# A minibinder on the sheet of a DUF4286 family protein

Target, a DUF4286 family protein from Flavobacteriales: MFIYNVTINVEDSIHEKWKKWMIEIHIPEVLETGCFLESRFSQVIVKEESGTTYSIQYLYNDKEDFKVYEQLYAEELRNKTEDLFGGKYVAFRTTLDIIDIKNKKSL

Starting minibinder, 85 residues: GDDDDDDADTVVVVVFKAADGSLRARFTDANGETEVVDLDKSVVELKSPAKREALQKAQVPILLAMRKLRSLPPGSQIRHVVKVV

Backbone model:
Amino acid sequence: MFIYNVTINVEDSIHEKWKKWMIEIHIPEVLETGCFLESRFSQVIVKEESGTTYSIQYLYNDKEDFKVYEQLYAEELRNKTEDLFGGKYVAFRTTLDIIDIKNKKSL
Amino acid sequence: GDDDDDDADTVVVVVFKAADGSLRARFTDANGETEVVDLDKSVVELKSPAKREALQKAQVPILLAMRKLRSLPPGSQIRHVVKVV
Repeated sequence: MFIYNVTINVEDSIHEKWKKWMIEIHIPEVLETGCFLESRFSQVIVKEESGTTYSIQYLYNDKEDFKVYEQLYAEELRNKTEDLFGGKYVAFRTTLDIIDIKNKKSL
Repeated sequence: GDDDDDDADTVVVVVFKAADGSLRARFTDANGETEVVDLDKSVVELKSPAKREALQKAQVPILLAMRKLRSLPPGSQIRHVVKVV
């Protein structure tokens, strides 16, 4: 299983509008493509930065699922973000291969 | 033991604004081998495990460099040195 990770810094001027749009519209639209199993939207905790940094992680089963996403959906969904918030955020994107998951034993 | 091999265990990351205005990053390992990636247009892919670790460790510095470079002319760059061991 794999993670598509988007690391993004948003300026203060768009922060509240962007965060609401991410939760209510954009992340649901990404999941509606059917390419991902779940999402996790987290703020990156750092002490000193301009703006606010977030991580959005999308879990997927196979490399083919992500290949479909990149070929059919990624550009359109990125363009929507740019149309609404262009010039007020920066982002870059990585993929992660999940090597191992451990759970704490219950007592 | 405690040895002084920081240069051997470092990756230099230069975030820069290309002539076309795109934001890119150059990763240089201790052997002088470089990889250049486009941060704006695609998923960042790096062949070297050392460069992958450098990216993971420097995610916030890279983003802040990108934000600063937006208001600077093409050819502007910001350099980071990342210890990857």

The site lay mainly on target strands, including T7–V10 and Y89–L96, and was bordered by loops bearing E11, E49 and S50. The binder's first helix lay against this surface, with L55, Q59, I62 and L63 gathered around target F92 and R67 hydrogen-bonding to target N9. A binder loop contributed V43 and V44, the latter joined backbone to backbone with target R93.

Structures and outcomes alike were computed rather than measured, so every verdict on binding is a prediction from a modeled interface. Each variant was compared with the parent sequence, the best design up to that point. Edits always refer to the binder.

## 1. L39→F/Q59→I

L39→F/Q59→I was predicted to impair binding. Loop residue 39 still touched target F92, while on the helix, I59 replaced glutamine's hydrogen bond to target T7 with nonpolar contact. Binder K41 also lost its hydrogen bond to the backbone of target R78. Either edit could have been responsible, and neither was kept.

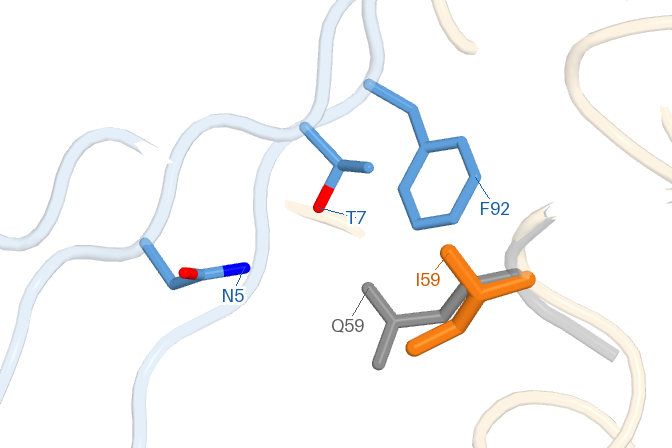
Q59→I near target N5, T7 and F92, with the old side chain gray, the new one orange and target residues blue. Only one of the repeated predictions is pictured each time, with dashes for its possible hydrogen bonds; some don't hold up in repeat predictions, and the text doesn't count them.

## 2. S42→G/Q59→K

The calculation favored S42→G/Q59→K, which became the parent sequence. K59 stayed against target F92, and loop residue 42 remained marginal to the interface. The hydrogen bonds to target T7 and R78 vanished here too, so their loss alone was unlikely to explain variant 1. The contacts offered no clear reason for the gain.

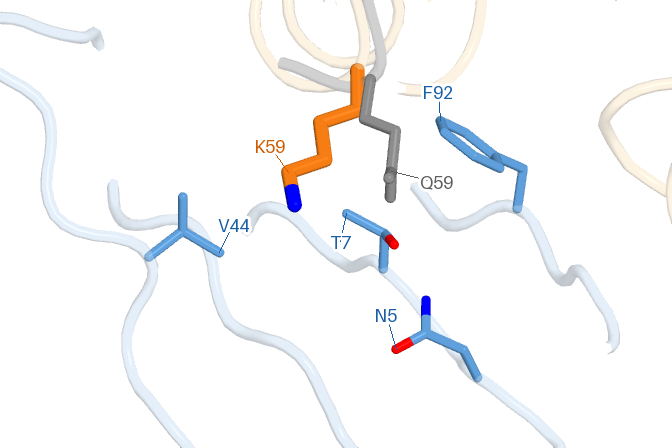
Q59→K beside target N5, T7, V44 and F92.

## 3. I62→V/R67→E

I62→V/R67→E was a far poorer predicted binder and was discarded. The model could not place it reliably on the target. In the parent sequence, I62 had touched target F92, and R67 had formed a salt bridge with target E11. Glutamate plausibly turned that attraction into repulsion, though the shorter valine may also have contributed.

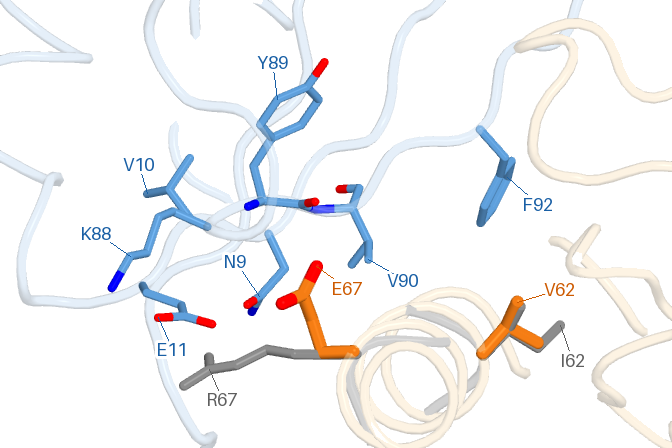
R67→E and I62→V laid onto the earlier design's pose, near target N9, E11, V90 and F92.

## 4. K51→A/L63→I

K51→A/L63→I was predicted to improve binding, and both edits were carried forward. Helix residue 51 had no lasting target contact before or after. Like leucine, I63 spanned target T7–N9 and V90–F92, while binder L55 newly reached target T94 and binder Q56 reached target L96. The branched isoleucine may have seated the helix better, but its effect was not isolated.

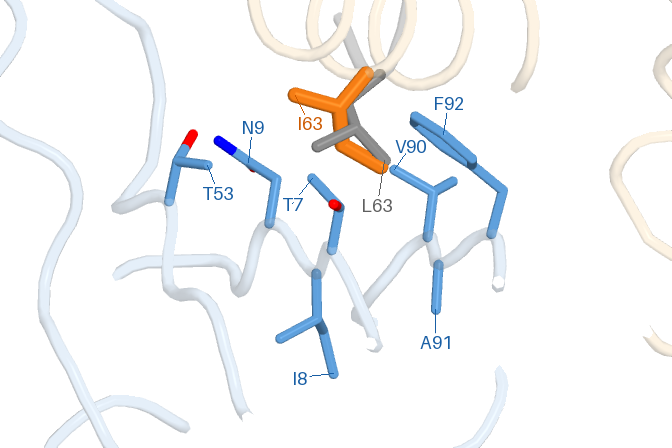
L63→I among target T7, I8, N9, V90, A91 and F92.

## 5. D7→G/N31→D

D7→G/N31→D left predicted binding essentially unchanged. Both positions lay in binder loops, and neither engaged the target steadily in either form. The parent sequence was retained.

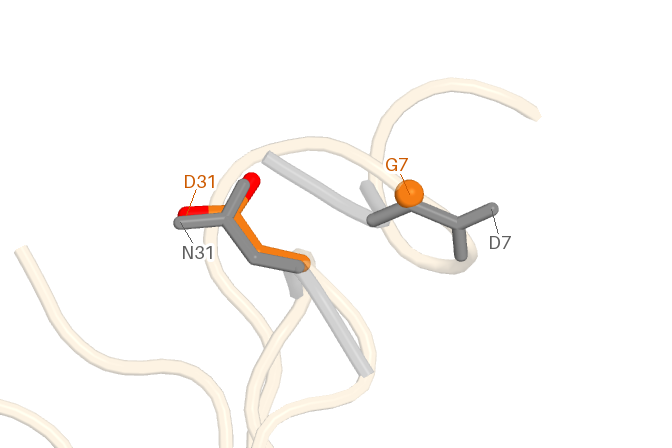
D7→G and N31→D, with no target residue close enough to be drawn.

## 6. V44→I/R67→Q

The calculation was about indifferent to V44→I/R67→Q, so the parent sequence stood. Binder I44 preserved the backbone bond to target R93 and added contact with target F92. Q67 still lay against target N9 and S50 but gave up the N9 hydrogen bond and the contact with target E11. A neutral polar residue seemed tolerable there, unless I44 masked a loss.

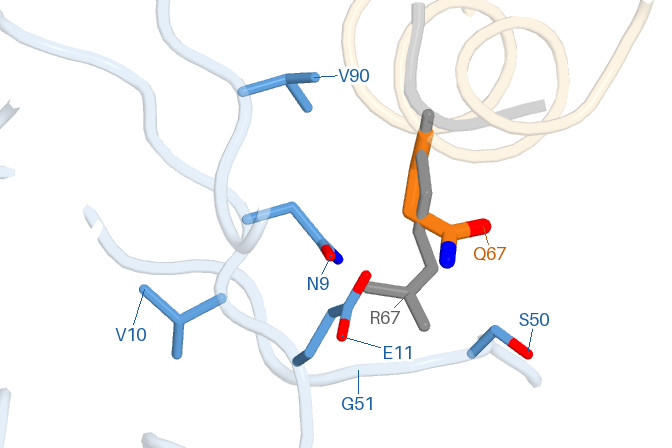
R67→Q near target N9, E11, S50 and V90.

## 7. L55→A/I63→K/L64→E

L55→A/I63→K/L64→E was strongly disfavored by the calculation and was dropped. No dependable binding arrangement emerged. Each helix edit carried a plausible cost: alanine removed bulk that had met target F92 and T94, lysine put a charge in the middle of the interface, and glutamate replaced a leucine beside acidic target E49.

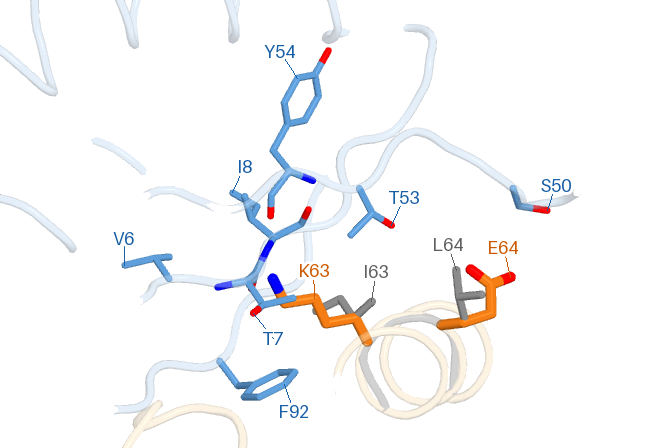
I63→K and L64→E laid onto the earlier design's pose, near target T7, I8, S50 and F92.

## 8. V43→M/V60→R/R67→T

Predicted binding fell sharply with V43→M/V60→R/R67→T, which was not kept. In the loop, M43 extended to target Y4, and on the helix, R60 gained a salt bridge with target E48. T67, however, only grazed target N9 and S50, and binder L64 parted from target E49. Threonine was perhaps too short for this edge of the site; the added contacts did not rescue the variant.

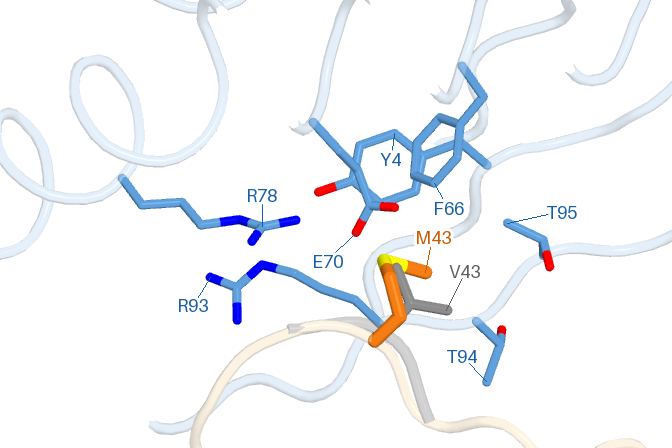
V43→M among target Y4, F66, R93, T94 and T95.

## 9. K59→L/I63→D

K59→L/I63→D was predicted to impair binding severely and was rejected. L59 touched target F92 as lysine had. D63 hydrogen-bonded to the backbone of target N9 but no longer met target A91. That bond probably could not repay the cost of stripping water from a carboxylate, although L59 may have shared the blame.

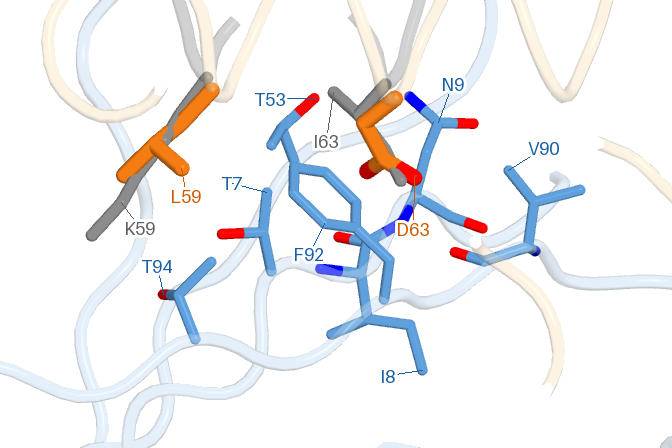
I63→D and K59→L near target T7, N9, V90 and F92.

## 10. G42→R/L55→Q/K59→S

G42→R/L55→Q/K59→S scarcely altered predicted binding and did not replace the parent sequence. R42 merely brushed target R93, Q55 maintained leucine's contacts with target F92 and T94, and S59 made only faint contact with target T7 and F92. This end of the helix appeared to accept polar side chains.

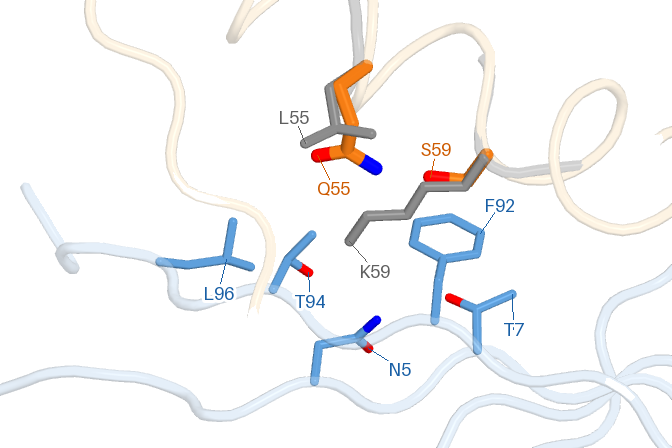
L55→Q and K59→S near target T7, F92, T94 and L96.

## 11. V60→W/I63→M/R70→M

The calculation strongly disfavored V60→W/I63→M/R70→M, and it was set aside. W60 moved from target V46 to target T7, V44 and T53, and M63 lost target A91. M70 gave up arginine's salt bridge with target E11, although binder R67 formed one instead. The larger or more flexible side chains may have unsettled the helix, since binder Q56 also left target L96.

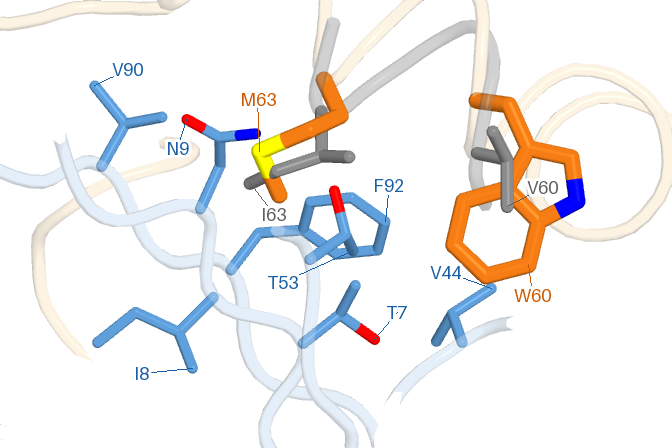
I63→M and V60→W near target T7, V44, T53, V90 and F92.

## 12. L64→R/R67→M

L64→R/R67→M was a poorer predicted binder and went no further. R64 traded contact with target E49 for a hydrogen bond to the backbone of target K47, and binder K68 paired with E49. M67 touched target N9 and V90 but lost the hydrogen bond and left target E11 and S50. Set beside variant 6, this suggested that position 67 needed polarity as well as length.

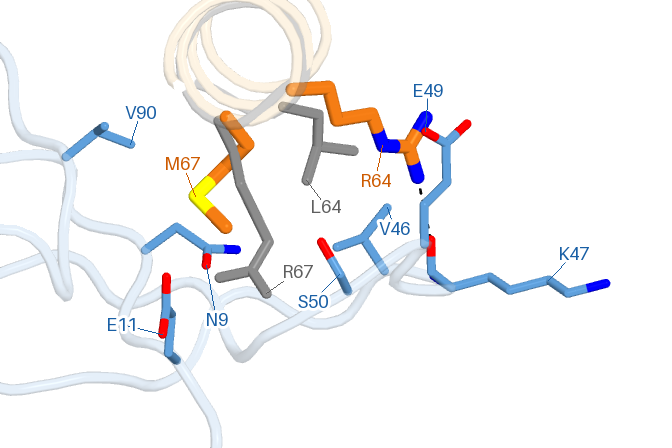
R67→M and L64→R near target N9, E11, K47, E49 and S50.

## 13. L39→F/V44→A/I62→G

L39→F/V44→A/I62→G greatly impaired predicted binding and was abandoned. Its position on the target became uncertain. Glycine removed a side chain that had rested on target F92, and it also tends to destabilize helices. Alanine could in principle still make residue 44's backbone bond to target R93, so G62 was the likelier culprit, with F39 also suspect after variant 1.

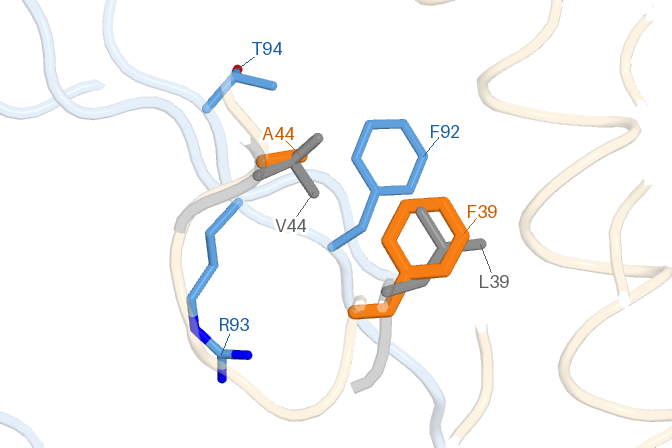
V44→A and L39→F beside target F92, R93 and T94.

## 14. Q56→M/I63→V

Q56→M/I63→V was disfavored by the calculation, leaving the parent sequence in place. M56 met target L96 just as glutamine had. V63, a carbon smaller than isoleucine, kept most contacts but lost target A91, as D63 and M63 had. The pattern suggested that shape mattered here in addition to nonpolar character.

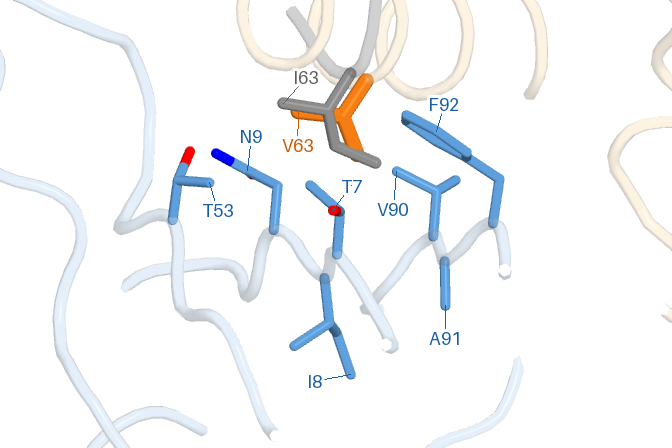
I63→V among target T7, N9, V90, A91 and F92.

## 15. M66→F/R70→M

Binding was predicted to weaken with M66→F/R70→M, and neither edit was retained. Binder F66 touched target V90 but, unlike methionine, not target F92. M70 stayed on V90 without the salt bridge to target E11, and binder I63 lost target I8. A rigid ring that fitted poorly, the missing charge, or both could account for the result.

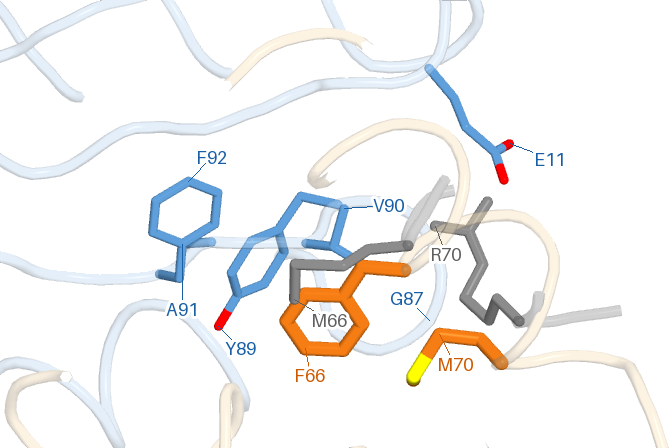
R70→M and M66→F near target E11, Y89, V90 and F92.

## 16. L39→I/G42→A/K59→L

L39→I/G42→A/K59→L proved a much poorer predicted binder and was not adopted. I39 largely withdrew from target F92, A42 remained peripheral, and L59 kept its contact with F92. These modest changes did not explain so large a drop, although every variant with leucine or isoleucine at 59 had fared poorly.

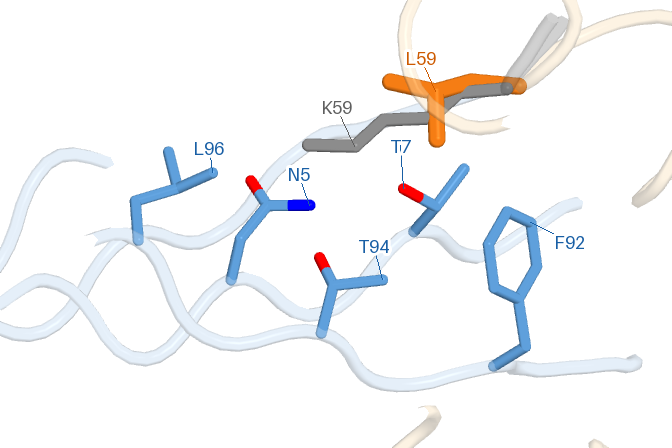
K59→L near target N5, T7, F92, T94 and L96.

## 17. D6→V/D40→Q/V81→P

The calculation favored D6→V/D40→Q/V81→P, and all three edits were kept. Neither loop positions 6 and 40 nor strand position 81 contacted the target steadily, and binder L39 and L55 actually lost contact with target F92. The contacts did not explain the gain. Removing negative charge near an acidic target, or altering the binder's own fold, might have helped.

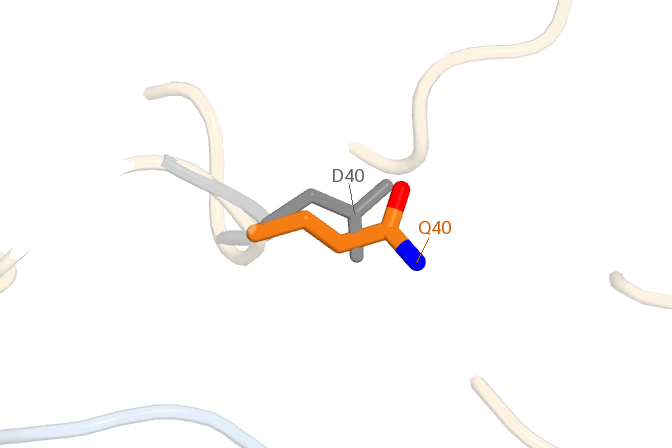
D40→Q, with no target residue close enough to be drawn.

## The resulting design

Variant 17 was the best overall, a far better predicted binder than the start, with a confidently modeled interface. It carried D6→V/D40→Q/S42→G/K51→A/Q59→K/L63→I/V81→P.

Final sequence: GDDDDVDADTVVVVVFKAADGSLRARFTDANGETEVVDLQKGVVELKSPAAREALQKAKVPIILAMRKLRSLPPGSQIRHPVKVV

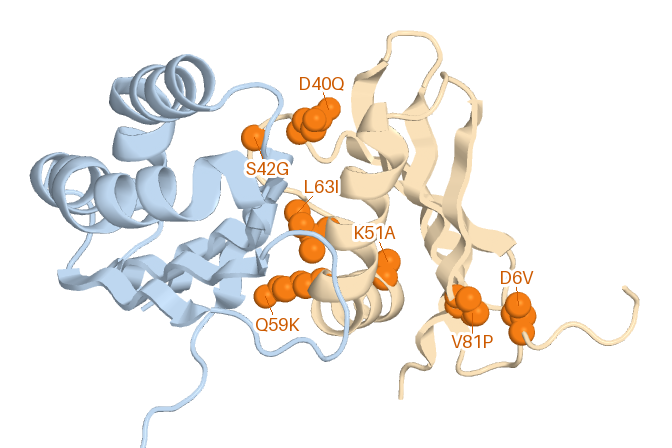
The final complex, with the target pale blue, the binder pale orange and side chains that differ from the start as orange spheres.

## What the target wants from a binder

The predictions favored a helix with a closely fitted nonpolar center: binder I63 across target T7–N9 and V90–F92, supported by I62 on target F92 and M66 on target V90 and F92. Alongside, binder V60 and L64 met target V46 and E49. In the binder loop, V43 lay against target F66 and R93–T95, while valine or isoleucine at 44 held the backbone bond to target R93.

Toward target N9 and E11, the predictions favored long polar side chains: arginine at binder 67, with glutamine apparently tolerated, and arginine at 70. Binder positions 55 and 59 accepted polar residues, with leucine and lysine in the final design.

Disfavored variants put charge or a different shape at 63, shrank 62, enlarged 60, charged 64, replaced L39, placed leucine or isoleucine at 59, or made 67 acidic, short or nonpolar. Because edits always came in groups, these preferences remain inferences, and an added salt bridge or hydrogen bond was no guarantee of better predicted binding.